# Antibody side chains at the surface of a crossover junction endodeoxyribonuclease

The target was a crossover junction endodeoxyribonuclease: MTAVLGIDPGCSGALVLVTEQGGYIDHLAMPTIKVGTKSRVNGAAVAAWVRQYGITHAYLEQVGAMPGQGTASMFTFGHAAGVAEGILQGLGIPYTLVTPQAWKKSAGLIGSDKDAARSRAIQLYPELRALDAKAKGQAIADALLIARFGIGVK

The starting antibody Fv, numbered sequentially along each chain: VH: QVQLVQSGAEVKKPGSSVKVSCKASGYTSTLYFISWVRQAPGQGLEYLGYIVMKSGYTNYNDKFKGRVTITADKSTSTAYMELSSLRSEDTAVYYCARSSISSDPTSLDVWGQGTMVTVSS VL: DVVMTQSPLSLPVTLGQPASISCRSSQSLLSIFGHTLLYWFQQRPGQSPRRLIYKASNLDSGVPDRFSGSGSGTDFTLKISRVEAEDVGVYYCMQGVQGPPTFGQGTKLEIK

The two are predicted to dock like this:
């Protein structure tokens, strides 16, 4: 099994599957479920999707405090990351936590605007039309660059 | 057992296009790649590109500079390779080959019978 | 691109005798996950290629056990313990560590 999983956690995040060489295979916009008026990561849908594939390794973005984020928003993001990590543990998938600084540095994106990751991913994957959507495409791009950092390709 | 059956031989003029089909049978999942590889007469093997059957995502060898287009019809389990602006140097046998995503996404474990494409004026 | 170099390019062999084919890559074929992404294919006269060995040493289903693969890093060998008439053809190595996959030039095995 040689497929690699990249995860941008959070309800607005994404999961991306690539080959060991960084070739795109598939993606999933983070599935969600409503709990009252709030959205949460749908862990069952994530697990069902991940089980379709033979995953060699996963790279999960490590969450931390973000400038300008409110306390409730940081908690919600941390919970979503915890769901993703728990699924990887429960399925026995080996994984590495990846800091935003590390993957952005590797991609040459430190100090760049927020759309720079999507622009880079479009350059690397010109046939991937899902990247054209600004918000959802940004999550897919982040997950792609997280996976590429993990496997050591630029 | 999985088989890949390709369309028949073609004779083309320089500057035209050719489209070769590759039908997968005996396999119900879309969790595989179809790759295209060619072999000029008396020569070795050259990789053209692939398609992920589930997503339709394609990736091409830069050598072909946008002349190759790979597509798929998931309902018939058929992949297509189109090569445009044909030159005499494009005369070759064109093969499709499968790689299973679930077992070995980088290997070519099943091959089609090949399609001879002859480009002559 | 990763360059794959085979030797010999022509290999005449007496029936029943061993044969050995060498393949060298311009860089290591070891993935960061410990997989050696080296593959061997046989192309019989007039036929399409057939995979014999995956990940350097694993024999495909239905391939006779007189075939074996070995090696690591950049140097790899395909061996046939006792050559049979049906083994005539061209043998290719291929790397899967870096896109695009690239092949050696081939080794033509002939009887006698």
């Amino acid at each position: 099994m040689t497929a690699v999983l990249g995860i941008d956690p959070g309800c607005s995040g994404a999961l991306v599957l690539v080959t060991e060489q960084g070739g795109y295979i598939d993606h999933l916009a983070m599935p969600t479920i409503k709990v009252g008026t709030k959205s949460r990561v749908n862990g069952a849908a994530v697990a069902a999707w991940v089980r379709q594939y033979g995953i060699t390794h996963a790279y999960l973005e490590q969450v931390g405090a973000m400038p300008g984020q409110g306390t409730a928003s940081m908690f919600t993001f941390g919970h979503a990351a915890g769901v993703a990590e728990g699924i990887l543990q429960g399925l026995g998938i080996p994984y590495t936590l990846v800091t935003p600084q590390a993957w952005k540095k590797s991609a040459g994106l430190i100090g760049s605007d927020k759309d720079a990751a999507r622009s880079r991913a479009i350059q690397l994957y010109p046939e991937l039309r899902a990247l054209d959507a600004k918000a959802k495409g940004q999550a897919i791009a982040d997950a792609l660059l997280i996976a590429r950092f993990g496997i050591g390709v630029k | 057992q999985v088989q890949l059956v390709q369309s028949g031989a073609e004779v083309k003029k320089p500057g035209s296009s050719v489209k070769v089909s590759c039908k997968a049978s005996g396999y119900t999942s879309t969790l595989y790649f179809i790759s295209w590889v060619r072999q000029a007469p008396g020569q070795g093997l050259e990789y053209l590109g692939y398609i992920v059957m589930k997503s339709g995502y394609t990736n091409y060898n830069d050598k072909f500079k946008g002349r190759v287009t790979i597509t798929a019809d998931k309902s018939t389990s058929t992949a297509y390779m189109e090569l445009s602006s044909l030159r005499s140097e494009d005369t070759a046998v064109y093969y499709c080959a499968r790689s299973s995503i679930s077992s070995d996404p980088t290997s070519l474990d099943v091959w089609g019978q090949g399609t001879m494409v002859t480009v002559s004026s | 691109d990763v360059v794959m170099t085979q030797s010999p390019l022509s290999l005449p062999v007496t029936l029943g005798q061993p044969a050995s084919i060498s393949c060298r890559s311009s860089q290591s074929l070891l993935s960061i996950f410990g997989h050696t992404l080296l593959y061997w294919f046989q192309q019989r006269p007039g036929q399409s290629p057939r995979r014999l060995i995956y990940k350097a040493s694993n024999l495909d289903s239905g391939v006779p056990d007189r075939f074996s693969g070995s090696g690591s890093g950049t140097d790899f060998t395909l061996k046939i313990s006792r050559v049979e008439a049906e083994d005539v053809g061209v043998y290719y190595c291929m790397q899967g560590v870096q896109g695009p996959p690239t092949f050696g030039q081939g080794t033509k095995l002939e009887i006698k």

All structures and outcomes here came from prediction rather than measurement.

## CDR-L1 and the heavy-chain loops

Round 1 paired heavy-chain K54S with light-chain I32W. K54, in CDR-H2, had formed a salt bridge with target D26 and hydrogen bonds to Q52 and Y53, while I32, in CDR-L1, had rested on target I151. Predicted binding was severely impaired, and the starting design remained the incumbent. No reliable pose emerged, so the lost charge and the bulky indole were both possible causes.

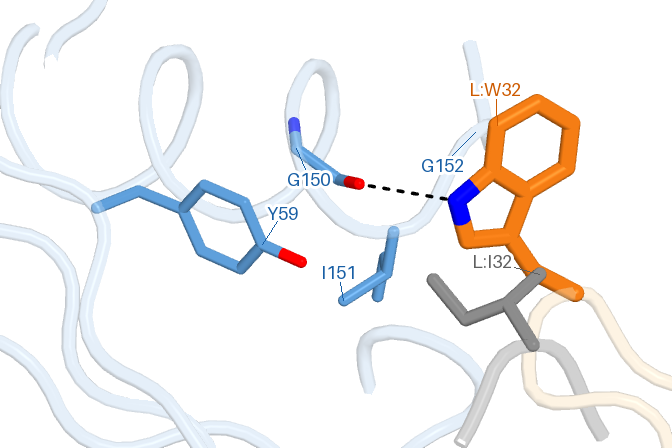
Light-chain I32W near target G150 and I151, with the old side chain gray, the new one orange and target residues blue. Each close-up shows one of several predicted models, with close polar atoms joined by dashes; the text counts only contacts that most of the models share.

Round 2 combined heavy-chain T106G with light-chain F33Y. T106, in CDR-H3, had grazed target Q21, and F33, in CDR-L1, had nestled among target V4, E20, T56, H57, Y59 and I151. The variant showed a gain in predicted affinity and became the incumbent. Y33 kept all those neighbours except I151 and hydrogen-bonded to Y59. G106 made no lasting contact, but heavy-chain I101 and S107 gained hydrogen bonds to the backbones of target G54 and M1, respectively, while a few contacts elsewhere lapsed. Glycine may have let CDR-H3 settle, though this round could not apportion credit.

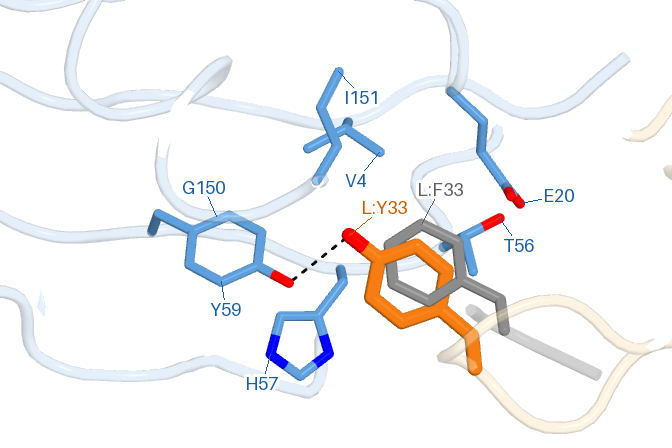
Light-chain F33Y among target V4, E20, T56, H57 and Y59.

Round 3 introduced heavy-chain S55L and S107N. S55, in CDR-H2, had brushed target Y24 and I25, and S107 had held its hydrogen bond to target M1. With these replacements, modelled affinity fell steeply. The binder could not be placed with confidence. Leucine may have suited a partly polar site poorly, or asparagine may have been too long to keep serine's bond.

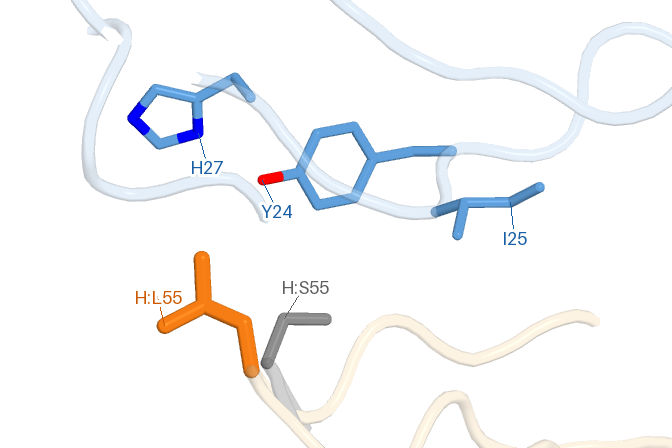
Heavy-chain S55L, laid onto the earlier design's pose, beside target Y24, I25 and H27.

Round 4 tried heavy-chain L31I and light-chain S31D. L31, in CDR-H1, had leaned on target Q52 and Y53, and S31, in CDR-L1, had lain just within reach of target E20. The pair was expected to lower affinity greatly. No dependable pose was available, but repulsion between aspartate and E20 was plausible, as was a poor fit for the differently branched isoleucine.

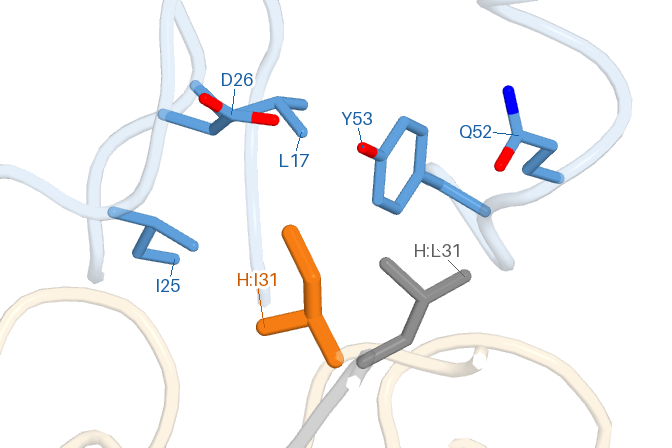
Heavy-chain L31I near target I25, Q52 and Y53.

Round 5 made heavy-chain Y57H and light-chain Y33R. Y57, in CDR-H2, had lain against target Y24, Y125 and E127, while Y33 had occupied the patch around target V4, H57 and Y59. Computed binding was badly weakened, leaving the round 2 design as the incumbent. The pose was again uncertain. Each replacement removed a broad tyrosine ring, so lost packing at either site could have been responsible.

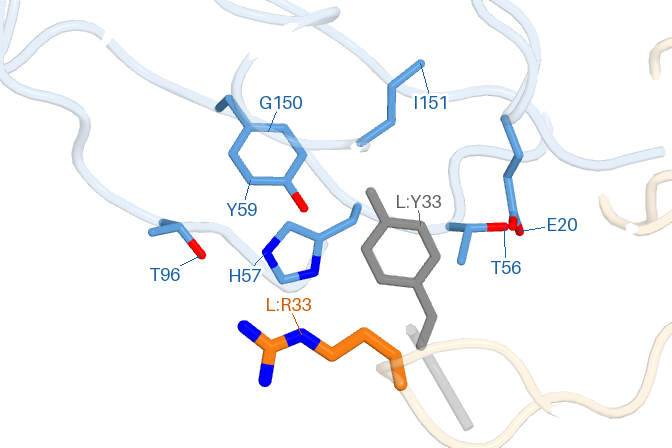
Light-chain Y33R, laid onto the earlier design's pose, near target E20, H57 and Y59.

## The strands around target D26 and H57

Round 6 tested heavy-chain S55R alone, at the serine that had only skimmed target Y24 and I25. The prediction was a gain in affinity, and the variant became the incumbent. R55 lay along target Y24 and D26, formed a salt bridge with D26 and hydrogen-bonded to the backbone of H27. Heavy-chain Y57 also regained a contact with target L128. Arginine probably supplied both the reach and the polar tip this strand could use, a combination that serine and leucine lacked.

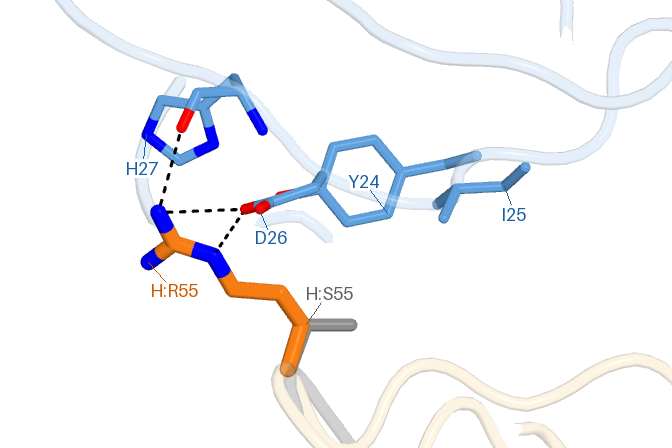
Heavy-chain S55R beside target Y24, I25, D26 and H27.

Round 7 joined heavy-chain L31S to light-chain Y33R. L31 had contacted target Q52 and Y53, and Y33 had covered target V4, E20, T56, H57 and Y59. Once these were replaced, predicted affinity dropped sharply. Of those partners, serine retained only Y53, and arginine only H57, to which it hydrogen-bonded. Arginine formed no salt bridge with nearby E20 and seemed a poor substitute for a ring, although the shortened heavy-chain residue may have shared the blame.

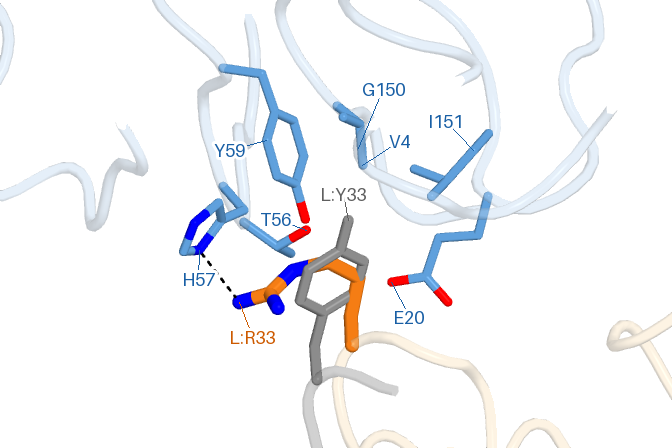
Light-chain Y33R among target V4, E20, T56, H57 and Y59.

## The surfaces at target I25, Y53 and I151

Round 8 brought together heavy-chain I101M and light-chain I32K. I101, in CDR-H3, had pressed against target I25 and Y53 while bonding backbone to backbone with G54, and I32 had touched target I151. These replacements were expected to raise affinity, and both passed into the incumbent. M101 kept the same contacts, and K32 held on to I151 while adding a hydrogen bond to the backbone of target G150. Heavy-chain K54 lost its bond to target Y53. Lysine may have suited the helix end at G150, or flexible methionine may have fitted more snugly, but neither was tested alone.

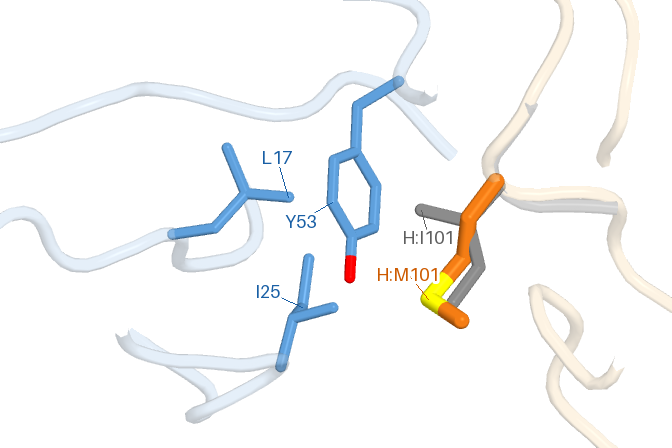
Heavy-chain I101M near target L17, I25 and Y53.

Round 9 applied heavy-chain F33H and M101T. This F33, in CDR-H1, had met target M1, T19 and I25, and M101 had spanned target I25 and Y53. Modelled binding was strongly impaired. H33 kept only I25, and T101 only Y53. Heavy-chain S102 picked up contacts with target T2 and G54, but heavy-chain L31 and S107 lost theirs. The smaller, more polar pair probably covered this hydrophobic surface less well.

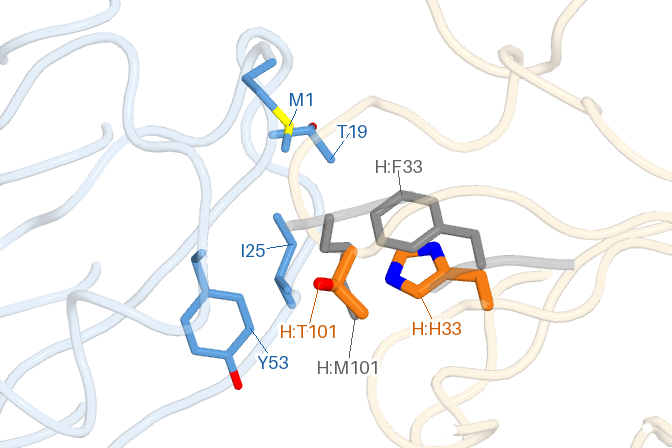
Heavy-chain M101T and F33H with target M1, T19, I25 and Y53.

Round 10 made the single replacement heavy-chain F33K, removing the ring that had sat against target M1, T19 and I25. The variant showed a large loss in computed affinity. K33 found no stable partner, the pose shifted, and heavy-chain V52, R55 and M101 lost their packing against target I25, D26 and Y53, respectively. The phenyl ring appeared to help seat the surrounding loops as well as make its own contacts.

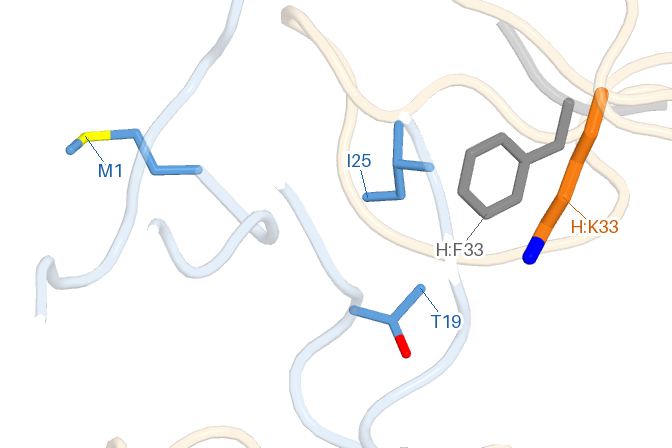
Heavy-chain F33K near target M1, T19 and I25.

## CDR-H2, CDR-L1 and the target's acidic residues

Round 11 paired heavy-chain K54L and Y57V. K54 had been salt-bridged to target D26, and Y57 had stretched across target Y24, Y125, E127 and L128. With the binder so modified, predicted affinity fell a long way. L54 scarcely reached target D26 or Y53, and V57 retained only Y24. A new hydrogen bond from the backbone of heavy-chain T58 to target E127 apparently could not offset the combined loss of charge and aromatic surface.

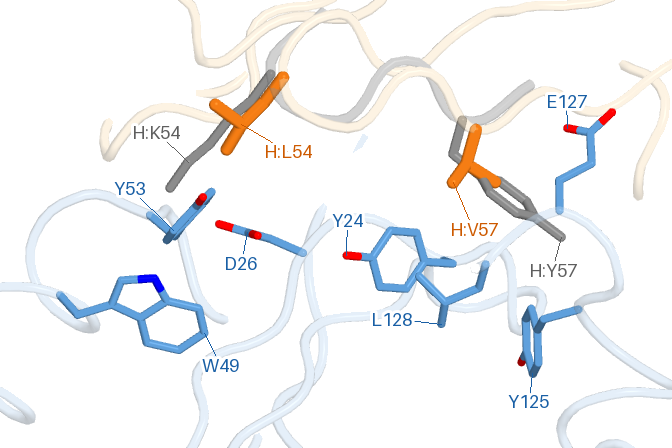
Heavy-chain Y57V and K54L with target Y24, D26, Y53, Y125, E127 and L128.

Round 12 tested light-chain S31R, where serine had made only glancing contact with target E20. The replacement was expected to reduce affinity substantially. R31 formed a salt bridge with E20 and hydrogen bonds to the backbones of target E20 and I151, and further contacts appeared elsewhere. However, light-chain K32 lost its packing against target I151, as did light-chain Y33 against target V4 and E20. The long side chain probably displaced its neighbours, costing more than the salt bridge returned.

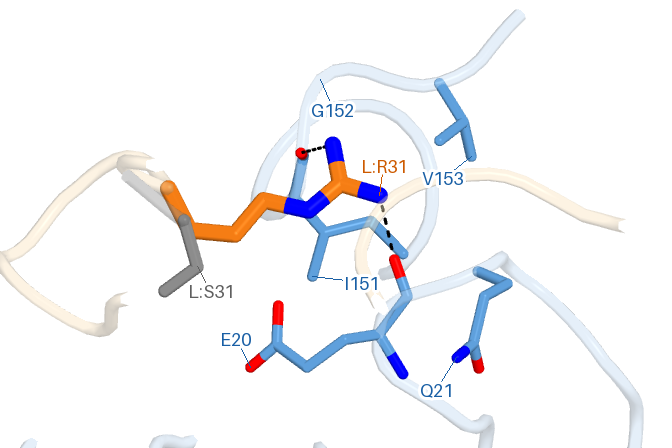
Light-chain S31R, with the old binder laid onto the new pose, near target E20, Q21 and I151.

## The contacts at target Y53 and Y59

Round 13 combined heavy-chain L31G with light-chain Y33F. L31 had rested on target Q52 and Y53, and Y33 had hydrogen-bonded to target Y59 while filling the surrounding patch. Predicted binding was impaired. G31 hardly touched Y53, whereas light-chain F33 lost the hydrogen bond but kept the ring's packing and added target I151. Either the missing leucine or the missing hydroxyl could have mattered.

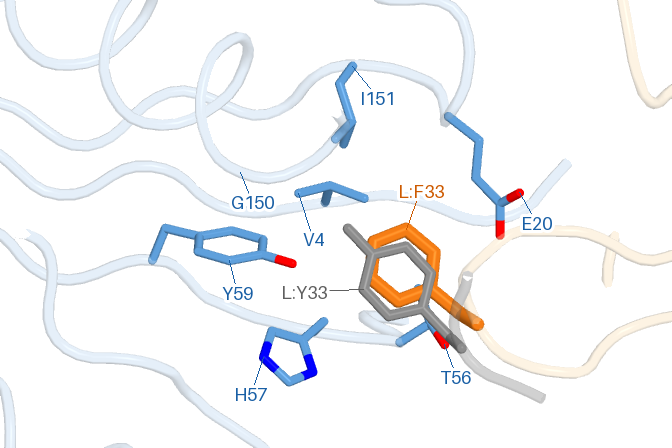
Light-chain Y33F among target V4, E20, H57, Y59 and I151.

Round 14 made light-chain Y33F alone, again removing the hydroxyl that had bonded to target Y59. The variant showed essentially no change in predicted affinity, and the incumbent kept its tyrosine. Phenylalanine made the same contacts as in round 13, so the ring seemed to matter more than the hydroxyl. This pointed to heavy-chain L31G as the source of that round's loss. It also hinted that heavy-chain T106G had contributed in round 2, although the surrounding sequence had since changed.

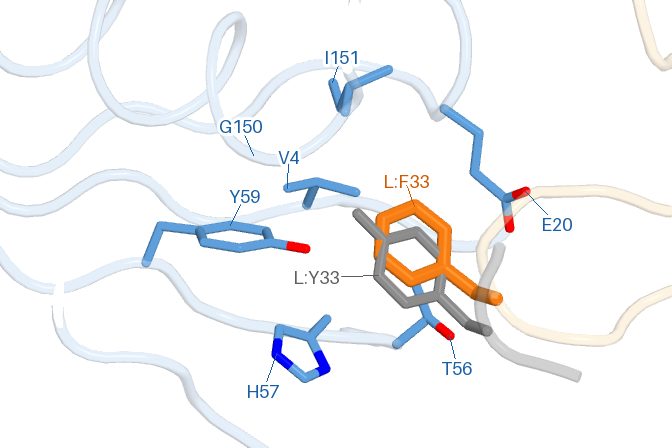
Light-chain Y33F beside target T56, H57, Y59 and I151.

## CDR-H3, CDR-L3 and their neighbours

Round 15 introduced heavy-chain M101E and light-chain P100S. M101 had engaged target I25, Y53 and G54, while P100, in CDR-L3, had made no persistent contact. Under these replacements, modelled affinity fell. Neither new residue held on to the target. A few contacts formed elsewhere, but heavy-chain F33 lost target M1 and T19, and heavy-chain S107 lost its bond to M1. A carboxylate was probably unwelcome on this hydrophobic surface, though removing proline may also have altered CDR-L3.

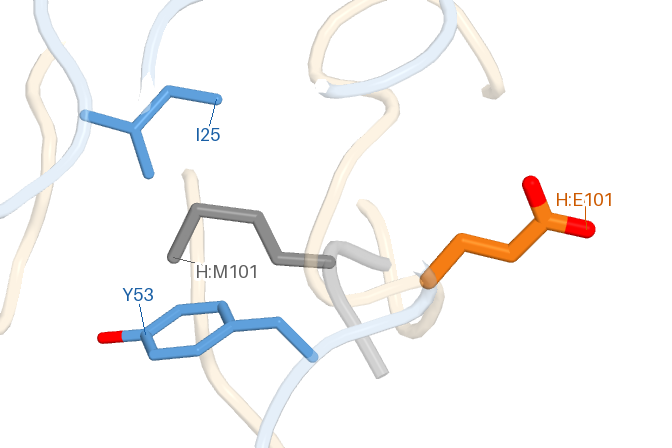
Heavy-chain M101E near target I25 and Y53.

Round 16 tried heavy-chain Y50N and light-chain V97L. Y50, in CDR-H2, had lightly touched target T19 and G23, and V97, in CDR-L3, had hydrogen-bonded through its backbone to target Q21. The pair was expected to lower affinity and was not kept. N50 had no steady partner, L97 preserved the backbone bond, and light-chain H35 gained a hydrogen bond to target T56. These contacts did not readily explain the loss.

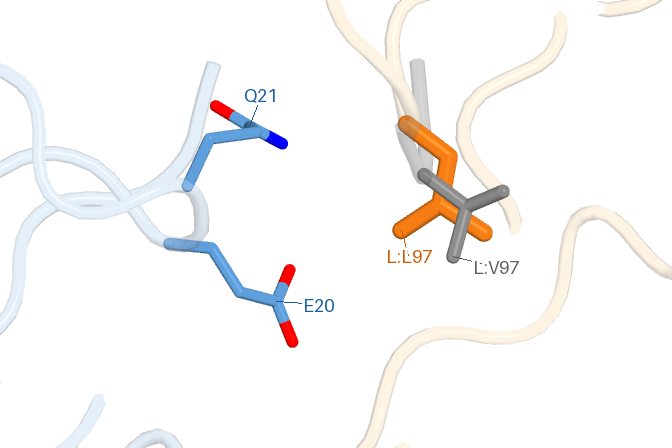
Light-chain V97L beside target E20 and Q21.

## The interface as a whole

The best design overall was the round 8 incumbent, carrying heavy-chain S55R, I101M and T106G with light-chain I32K and F33Y. Its predicted binding was far better than that of the starting design, and its interface was modelled with confidence.

Its sequence was: VH: QVQLVQSGAEVKKPGSSVKVSCKASGYTSTLYFISWVRQAPGQGLEYLGYIVMKRGYTNYNDKFKGRVTITADKSTSTAYMELSSLRSEDTAVYYCARSSMSSDPGSLDVWGQGTMVTVSS VL: DVVMTQSPLSLPVTLGQPASISCRSSQSLLSKYGHTLLYWFQQRPGQSPRRLIYKASNLDSGVPDRFSGSGSGTDFTLKISRVEAEDVGVYYCMQGVQGPPTFGQGTKLEIK

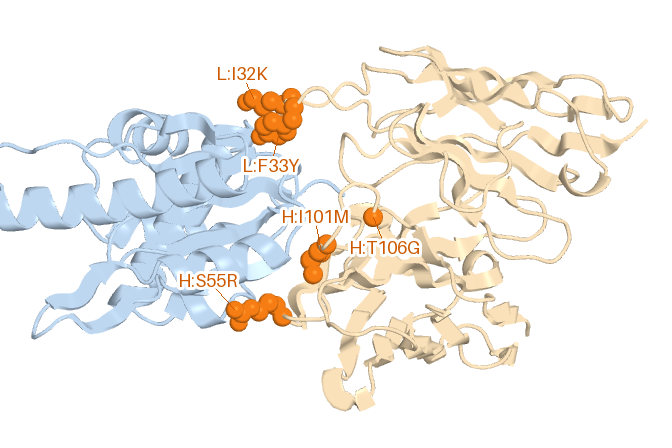
The whole final complex, with the target pale blue, the binder pale orange and side chains that differ from the start as orange spheres.

On the heavy chain, the predictions favored hydrophobic cover for target I25 and Y53: leucine at 31, phenylalanine at 33 and methionine or isoleucine at 101, alongside the unvaried V52. They also favored positive side chains at heavy-chain 54 and 55 facing target D26, and a tyrosine at 57 spanning target Y24 and the loop from Y125 to L128. On the light chain, they favored tyrosine or phenylalanine at 33 against target H57 and Y59, with a small serine at 31. Light-chain K32 and heavy-chain G106 were supported only as members of pairs, as were several of the other preferences.

The predictions argued most directly against lysine at heavy-chain 33 and arginine at light-chain 31. More broadly, they disfavored making the hydrophobic anchors smaller or more polar, and rewarded added charge only where it reached a partner while leaving its neighbours' packing intact.